# Tuning a nanobody against a Bacillota DUF4393 protein

The target was a DUF4393 domain-containing protein from Bacillota, possibly just one domain of it. The nanobody's site covered a set of strands, with neighbouring helices and loops.

Target sequence: MDKIIPAFETTLFDPTLSGACLDVAELGIDSLLDDGVFKSIPVVSVLVGFGKTAQNIHDRNLLKQTIKFINTFNEKSISQEKLNKYRKKLETQPKYAEEELGRVIILLNSNVDLKKSEILGKFYRAYVEESINWDIFCEVSDITSRLFMVDLQLLYDIYDLKVTDTSQCLSYKVDRLIALGLLDSATKSIVIGNSTGSQTQRYIQVNELGKLYCQLSLS

Starting nanobody: QVQLVESGGGLVQPGGSLRLSCAASGFTFSKFDMYWVRQAPGKGPEWLSHMDPDTGDTKYTDSVKGRFTISRDNAKNTLYLQMNSLKPDDTAVYYCVALGGYRQSRYYWGQGTQVTVSS

Predicted complex (target, then binder):
Amino acid sequence: MDKIIPAFETTLFDPTLSGACLDVAELGIDSLLDDGVFKSIPVVSVLVGFGKTAQNIHDRNLLKQTIKFINTFNEKSISQEKLNKYRKKLETQPKYAEEELGRVIILLNSNVDLKKSEILGKFYRAYVEESINWDIFCEVSDITSRLFMVDLQLLYDIYDLKVTDTSQCLSYKVDRLIALGLLDSATKSIVIGNSTGSQTQRYIQVNELGKLYCQLSLS
Amino acid sequence: QVQLVESGGGLVQPGGSLRLSCAASGFTFSKFDMYWVRQAPGKGPEWLSHMDPDTGDTKYTDSVKGRFTISRDNAKNTLYLQMNSLKPDDTAVYYCVALGGYRQSRYYWGQGTQVTVSS
């Protein structure tokens, strides 16, 4: 009955099954709904239940988000040592499978933009590779849930020094990124030029969390 | 306690070169993100270059890429900016900026050094 966690785990970590998910993404999600062809993929079989997924936009969306996540997670190799270590952890300690993979499924189910599920895949890959710990994974994943996708390119442009004077940017986008903790601003009173009055300048750049977010989401 | 002191600015002809230095003290220099920022009169600040303390990776804004080179000497606690092929548009006050601490993330600024590129 509660088969989504084992099905997700099996699909995510088996190269044959994750490779089959790549084919699904290229053919389109509507091809998944054909009877019999893709039901051999465990996570597809669970999400495409009898009569529900074909008729329910929410279940169809979760399938799209899940496929995107799996494909992104497997786009780059993880060291076999760390992958086997993580799989053994989930096998021997089922509470971690419920907690960690369950959290990912819940996050995927709340996403509308496939880009968010792509980014989550990169974060989870970094977690399994031990580049980040679980607390950091949760933090950057929570940020992604609240992030406006239209602000993401601005964040990257600031990070890459393509935008270095944010006074020309839409102020509400900068303010939203600051509110997520990805940018810091400083106000500096500097006397530049004549002395009829002090000038106050606002300087905005990624902070350490913003740098990490960009590095992970662009990986 | 954190101190950043820029030097090496001055007057130079177009096409010339300068090397700016930033002497750092009061923090673990090798662990901070380092930036060069310039501000010309009447313009907003322009973040020119960045050096990652962990990887040593460098980034440059398009207006200086290929002409400016950021470097650091951890033994001397000094950041450098080699500026070649200088243009009148490079005239500005140049600041060394450090970013430190994930939870205490703060920008630390030097006093700036004037660079003037003029015939």
């Amino acid at each position: 009955m509660d088969k989504i966690i084992p099905a997700f785990e099996t699909t995510l970590f088996d190269p044959t099954l994750s490779g089959a998910c790549l084919d699904v993404a290229e053919l389109g999600i509507d091809s998944l709904l054909d009877d019999g062809v893709f039901k051999s993929i465990p996570v597809v079989s669970v999400l495409v239940g009898f009569g529900k997924t074909a008729q329910n936009i929410h279940d169809r969306n979760l399938l799209k988000q899940t496929i995107k996540f799996i494909n992104t997670f497997n786009e780059k190799s993880i060291s076999q040592e760390k992958l086997n270590k993580y799989r053994k952890k989930l096998e021997t300690q089922p509470k971690y499978a419920e907690e960690e993979l369950g959290r990912v499924i819940i996050l995927l189910n709340s996403n509308v933009d496939l880009k968010k599920s792509e980014i989550l895949g990169k974060f989870y890959r970094a977690y399994v590779e031990e580049s980040i710990n679980w607390d950091i994974f949760c933090e950057v994943s929570d940020i992604t849930s609240r992030l406006f996708m239209v602000d993401l390119q601005l964040l990257y442009d600031i990070y890459d020094l393509k935008v270095t004077d944010t006074s020309q940017c839409l102020s509400y986008k900068v303010d939203r990124l600051i509110a997520l903790g990805l940018l810091d601003s400083a106000t500096k009173s500097i006397v530049i030029g004549n002395s009829t009055g002090s000038q106050t300048q606002r300087y905005i750049q990624v902070n350490e969390l913003g740098k990490l977010y960009c590095q992970l989401s662009l990986s | 306690q954190v101190q950043l002191v820029e030097s090496g600015g001055g007057l130079v002809q177009p096409g010339g070169s300068l090397r700016l230095s930033c002497a750092a003290s009061g923090f673990t220099f090798s662990k901070f993100d380092m930036y060069w920022v310039r501000q010309a009169p009447g313009k907003g600040p322009e973040w020119l270059s960045h050096m990652d303390p962990d990887t040593g990776d460098t980034k440059y804004t398009d207006s200086v890429k290929g002409r400016f080179t950021i470097s650091r000497d951890n033994a001397k606690n000094t950041l450098y900016l080699q500026m070649n092929s200088l243009k009148p548009d490079d005239t500005a006050v140049y600041y060394c900026v450090a970013l430190g601490g994930y939870r205490q993330s703060r920008y630390y600024w030097g006093q700036g050094t004037q660079v003037t590129v003029s015939s």

Numbering runs sequentially along each chain and follows no antibody scheme. Nothing was measured in the lab: both the structures and the effects of the swaps were computed.

The starting nanobody met the target with all three CDRs and part of its framework. Each round applied a pair of swaps to the best design so far, the incumbent.

## Round 1: L99Q and G101L

Both swaps fell in CDR3, where Leu99 rested against the target's Asn207 and Gly101 grazed its Glu208. Predicted affinity was far lower, and the starting design stayed.

The variant had no reliable binding pose. Losing leucine's nonpolar contact or crowding the loop at the glycine could each have been responsible.

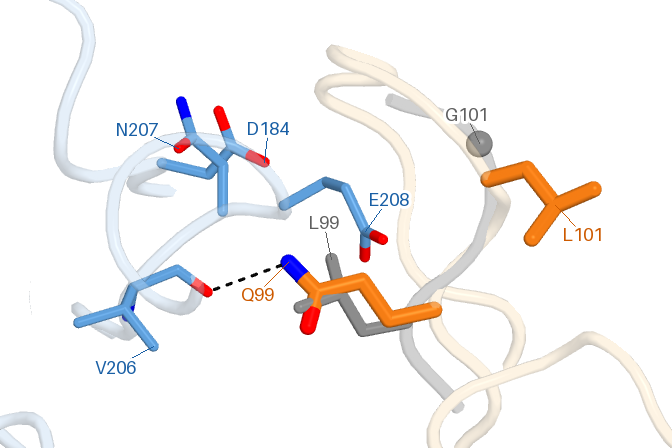
L99Q and G101L near Asn207 and Glu208, with old side chains gray, new ones orange and target residues blue. The close-ups each come from a single predicted structure, whose polar contacts are dashed; the text goes by what most predictions agree on, which may be fewer bonds.

## Round 2: L99Q and Q104S

The same replacement of Leu99, beside the target's Asn207, came with a swap at CDR3's Gln104, which had no lasting target contact. This pair was expected to reduce affinity sharply and was dropped.

Again the pose was uncertain. L99Q was common to both rounds, making it the stronger suspect, though it was never tested alone.

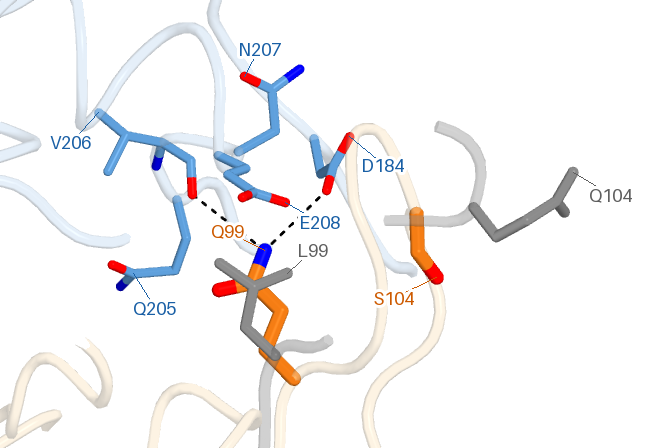
L99Q and Q104S with the target's Asp184, Asn207 and Glu208.

## Round 3: Q104D and Y107F

In CDR3, Gln104 was free of the target, while Tyr107 lay against target residues Asp184 and Gln205 and hydrogen-bonded to the backbone of Gln205 and Val206. The swaps were predicted to improve binding, and this variant became the incumbent.

Phe107 kept the packing but, lacking a hydroxyl, gave up the backbone bonds. The binder's Ser105 also lost its hydrogen bond to Asp184, and Asp104 made no steady contact. These contacts did not explain the gain, and neither swap could be credited alone.

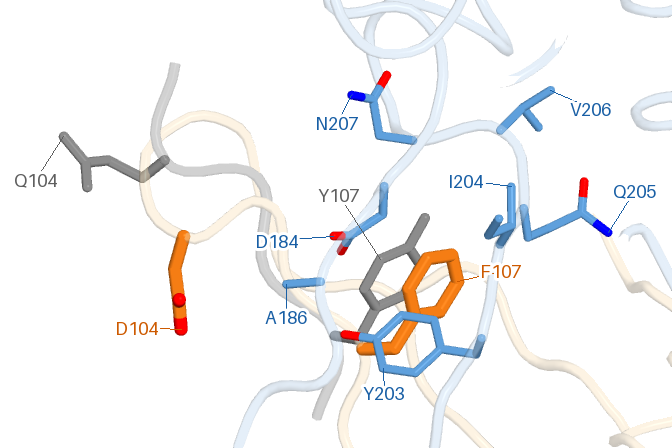
Y107F and Q104D with the target's Asp184, Gln205 and Val206.

## Round 4: R106I and Y108T

Arg106 in CDR3 only brushed the target's Asp184, and nearby Tyr108 had no consistent contact. Predicted affinity was essentially unchanged, so the incumbent remained.

Neither new residue engaged the target, although the binder's Lys59 gained a hydrogen bond to target Tyr159. Arginine and tyrosine appeared dispensable here, at least when replaced together.

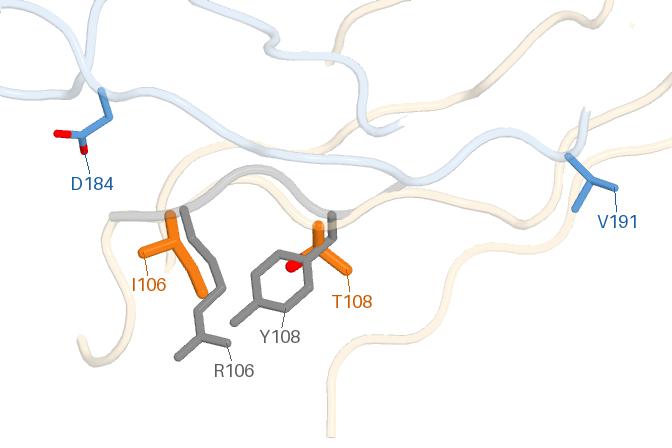
R106I and Y108T with the target's Asp184 and Val191.

## Round 5: D33E and D52Y

Asp33 in CDR1 and Asp52 in CDR2 each formed a salt bridge with the target's Lys211, and Asp52 also hydrogen-bonded to its Gln215. Swapping them was predicted to impair binding severely, and both aspartates stayed.

No dependable pose emerged. Glutamate keeps the charge but reaches farther, while tyrosine trades charge for bulk, so the pair probably disrupted the arrangement around the lysine.

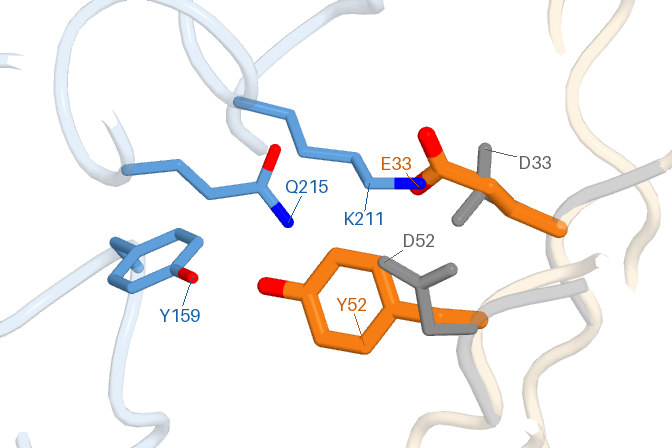
D52Y and D33E laid onto the earlier design's pose, with the target's Tyr159, Lys211 and Gln215.

## Round 6: S105D and F107Q

CDR3's Ser105 lightly touched target residues Asp184, Asn207 and Glu208, while Phe107 sat against Asp184 and Gln205. The variant's predicted affinity was much lower, and it was set aside.

Its placement on the target was unresolved. An aspartate between two target acids could have been repelled, and glutamine lacked the ring's flat packing surface.

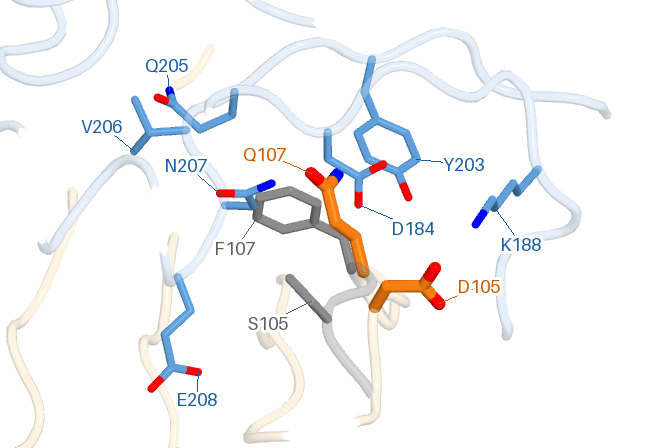
F107Q and S105D overlaid on the earlier pose, near Asp184, Gln205 and Glu208.

## Round 7: D33G and L99I

These swaps replaced the binder's Asp33, salt-bridged to target Lys211, and Leu99, which leaned on target Asn207. Together they were expected to reduce affinity greatly, leaving the incumbent in place.

There was no trustworthy pose to inspect. Glycine cannot form a salt bridge, which may have been enough. Isoleucine stays nonpolar but branches closer to the backbone, so it might also have fitted poorly.

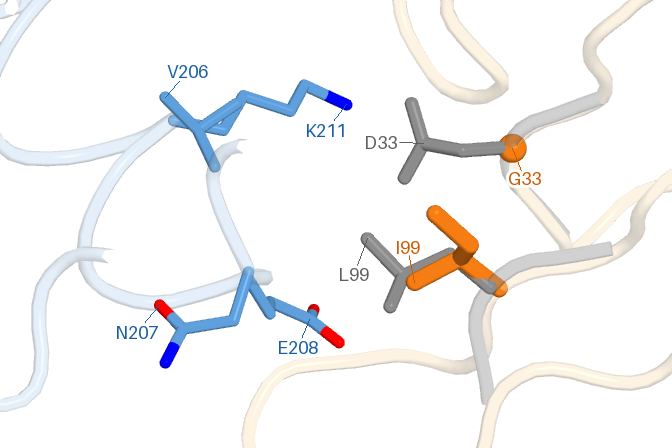
L99I and D33G placed on the earlier pose, beside Asn207 and Lys211.

## Round 8: S105A and Y108D

Ser105 skimmed the target's Asp184, Asn207 and Glu208, whereas Tyr108, also in CDR3, made no regular contact. A large drop in predicted affinity followed, and neither swap was kept.

The complex could not be modelled with confidence, and such sparse original contacts did little to explain why. Position 108 had accepted threonine in round 4, so the new charge or the loss of serine's hydroxyl may have mattered more than losing tyrosine.

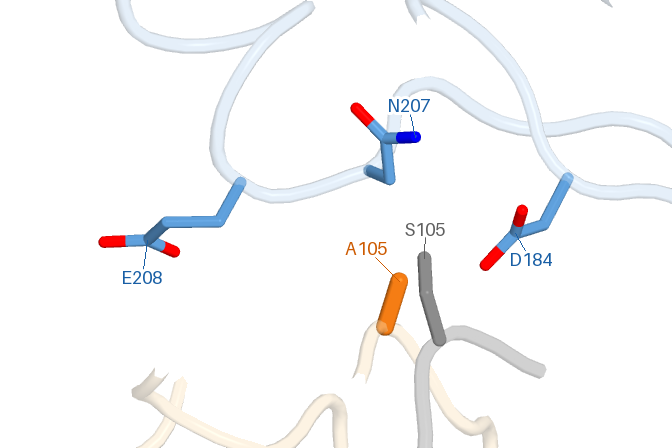
S105A with the target's Asp184, Asn207 and Glu208.

## Round 9: Y35W and R106I

Tyr35 in CDR1 pressed against the target's Gln205, and Arg106 in CDR3 just reached its Asp184. The combination was predicted to impair binding heavily and was discarded.

The pose was unreliable. Because R106I had been tolerated in round 4, suspicion fell on tryptophan, whose larger ring may not have suited the space beside Gln205.

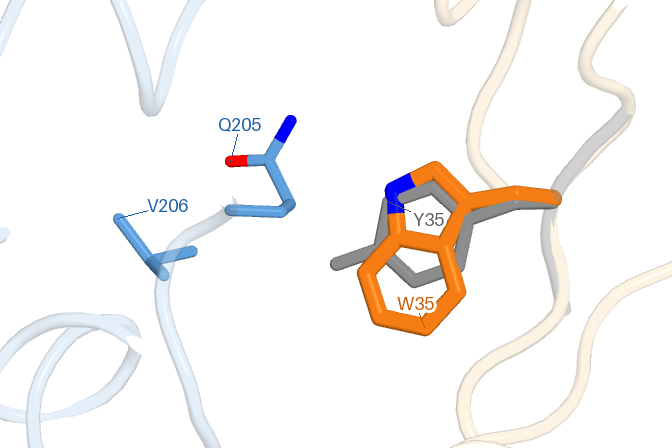
Y35W superimposed on the earlier pose, next to Gln205 and Val206.

## Round 10: K59N and G101S

CDR2's Lys59 lay along target residues Asp160 and Leu161 and hydrogen-bonded to the backbone of Tyr159. Gly101 in CDR3 was at the edge of target Glu208. Predicted affinity came out far lower, so the incumbent held.

No convincing pose was found. Asparagine has neither lysine's reach nor its positive charge, both plausibly useful beside Asp160, but serine could also have restricted CDR3.

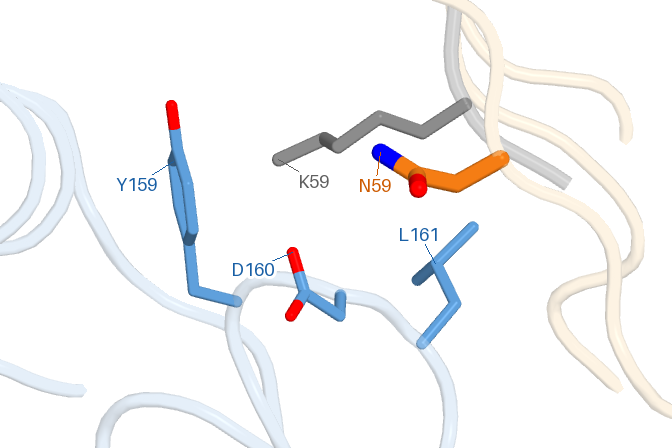
K59N with the target's Tyr159, Asp160 and Leu161.

## Round 11: Y35W and F107Y

The binder's Tyr35 and Phe107 both contacted target Gln205, with Phe107 also meeting Asp184. Enlarging the first ring and restoring the hydroxyl on the second was expected to reduce affinity substantially, and the variant was dropped.

Trp35 still lay against Gln205. Tyr107 did too, and regained the backbone hydrogen bonds to Gln205 and Val206, though it lost the Asp184 packing. The contacts gave no clear cause, but the result fitted the earlier doubt about tryptophan. Extra hydrogen bonds did not guarantee a better prediction.

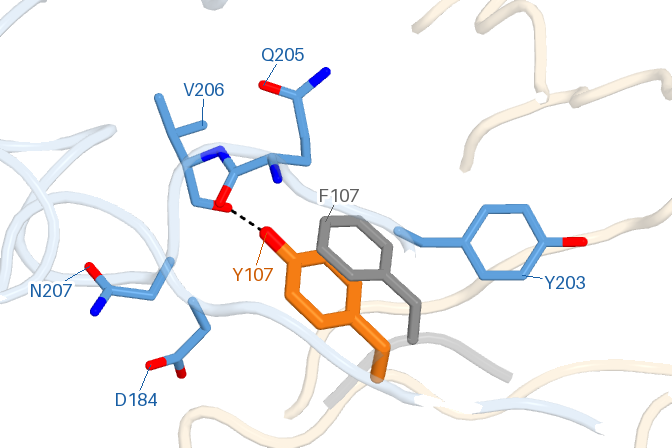
F107Y with the target's Asp184, Gln205 and Val206.

## Round 12: Y102K and R106G

In the incumbent's CDR3, Tyr102 made only glancing contact with target Glu208, as did Arg106 with target Asp184. These swaps were expected to enhance affinity, and both were carried forward in a new incumbent.

Lys102 and Gly106 touched the same residues just as lightly, so the contacts left the gain unexplained. Lysine may have offered a loose attraction to Glu208, or glycine may have let the loop settle more comfortably.

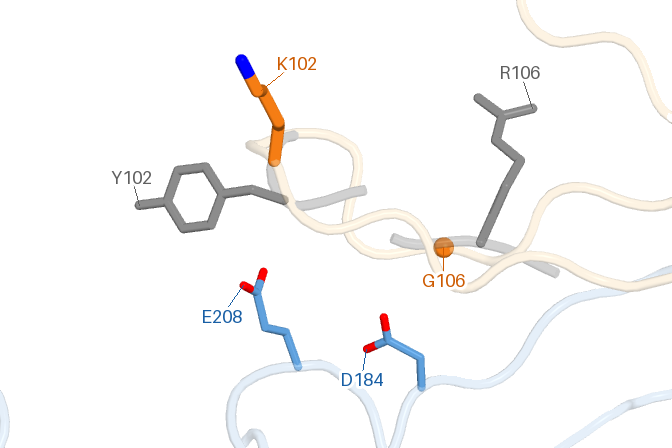
Y102K and R106G with the target's Glu208 and Asp184.

## Round 13: Y35R and L99Y

Here the swaps fell on the binder's Tyr35, against target Gln205, and Leu99, against target Asn207. They were predicted to impair binding drastically and were not retained.

The variant had no well-defined pose. A flexible, charged arginine replaced one ring while a bulky ring replaced leucine, and either could have spoiled the fit over this stretch of the target.

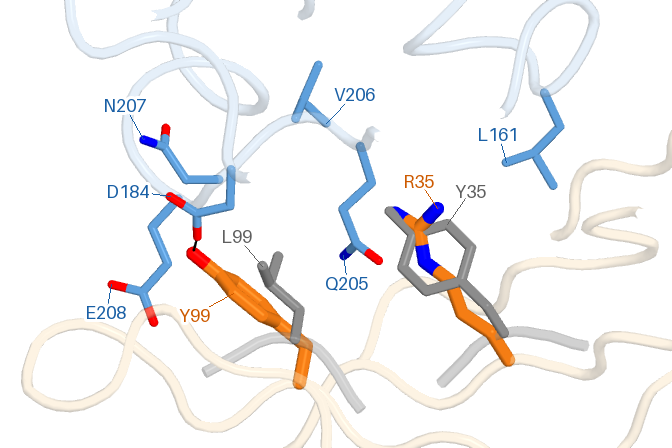
L99Y and Y35R with the target's Gln205, Val206 and Asn207.

## Round 14: D52S and G101S

The binder's Asp52 held a salt bridge to target Lys211 and a hydrogen bond to Gln215, while Gly101 grazed target Glu208. Predicted affinity was lower, and the incumbent stood.

Ser52 kept neither interaction, Ser101 still only brushed Glu208, and framework Trp109 lost its contact with target Lys188. The missing aspartate was the likeliest cause. Since a pose survived with G101S, K59N also looked more suspect for round 10, although the background had changed.

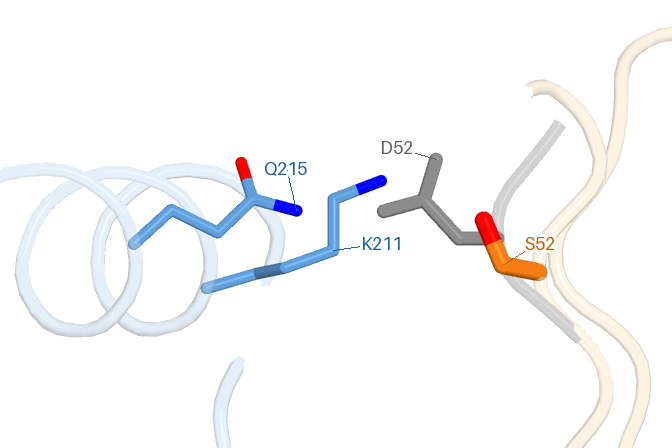
D52S with the target's Lys211 and Gln215.

## Round 15: D33S and F107Y

Asp33 in CDR1 was paired with the target's Lys211, and Phe107 in CDR3 rested on its Gln205. With both swapped, predicted affinity was far lower, so they stayed as they were.

Ser33 hydrogen-bonded to Lys211 in place of the salt bridge. Tyr107 contacted Asp184 and Gln205 and bonded to the Val206 backbone. Elsewhere, the binder's Gln39 and Lys59 lost their hydrogen bonds to target Tyr203 and the Tyr159 backbone. A neutral hydroxyl was probably a poor substitute for the charge pair, though F107Y may have contributed.

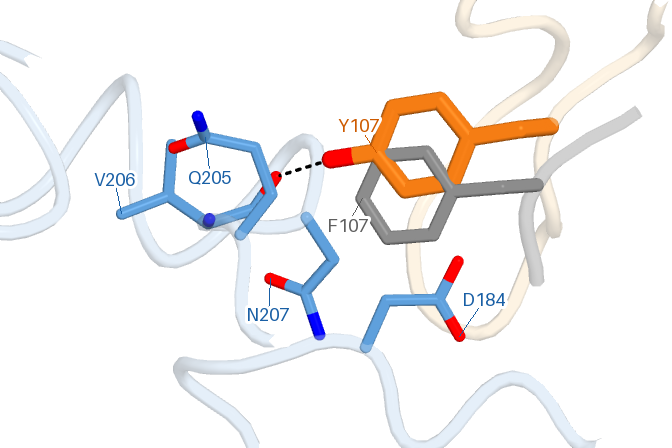
F107Y near Asp184, Gln205, Val206 and Asn207 of the target.

## Round 16: Y35T and S105N

The binder's Tyr35 lay against target Gln205, and Ser105 had marginal contact with target Asp184. This pair was expected to reduce affinity steeply and was rejected.

The pose was again uncertain. Threonine was probably too short to replace the ring's packing, and asparagine may have disturbed CDR3.

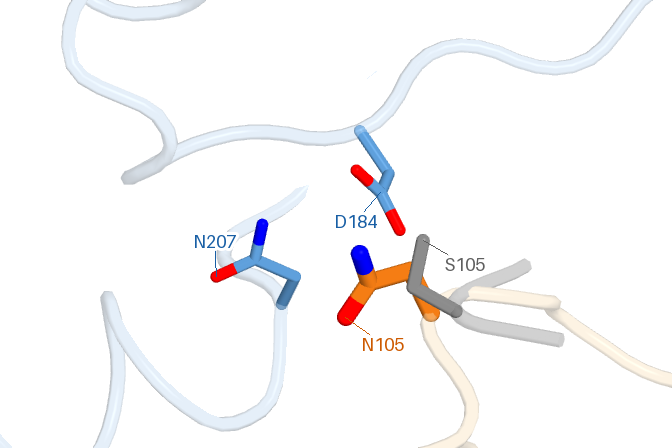
S105N laid onto the earlier pose, with Asp184 and Asn207.

## The resulting design

The best design came from round 12 and carried Y102K, Q104D, R106G and Y107F, all in CDR3. Its predicted affinity was far higher than the starting nanobody's, with moderate confidence in the modelled interface.

Final sequence: QVQLVESGGGLVQPGGSLRLSCAASGFTFSKFDMYWVRQAPGKGPEWLSHMDPDTGDTKYTDSVKGRFTISRDNAKNTLYLQMNSLKPDDTAVYYCVALGGKRDSGFYWGQGTQVTVSS

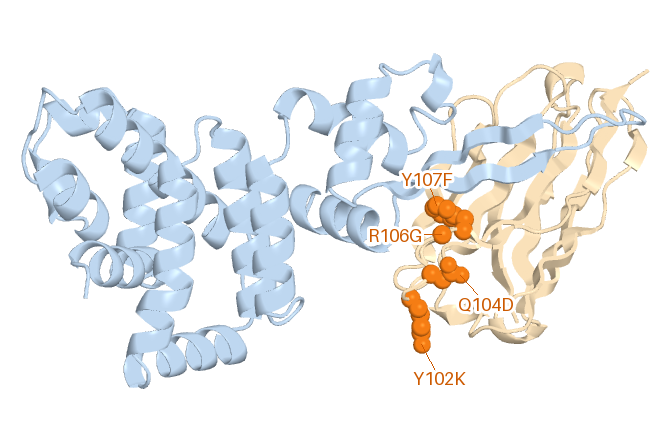
The final complex, with the target pale blue, the binder pale orange and side chains that differ from the start as orange spheres.

## What this target wants from a binder

The predictions favored short acidic side chains at binder positions 33 and 52, both paired with target Lys211, with Asp52 also reaching Gln215. They favored Tyr35 and Phe107 against Gln205, Leu99 against Asn207, and a long, positive Lys59 along Tyr159, Asp160 and Leu161.

The binder's framework supplied much of the remaining interface. Val37, Pro45, Trp47 and Trp109 surrounded target Tyr203, Gln39 hydrogen-bonded to it, Tyr95 and Trp109 met Lys188, and Thr61 bonded to the Leu161 backbone. None of these framework positions was varied.

The room for change lay in CDR3, where the predictions favored Asp104 with Phe107 and Lys102 with Gly106. They disfavored variants that removed either aspartate at Lys211, replaced Tyr35, Lys59 or Leu99, or altered Gly101 or Ser105 despite their light contacts. Because every swap came with a partner, these preferences for individual positions remained inferences.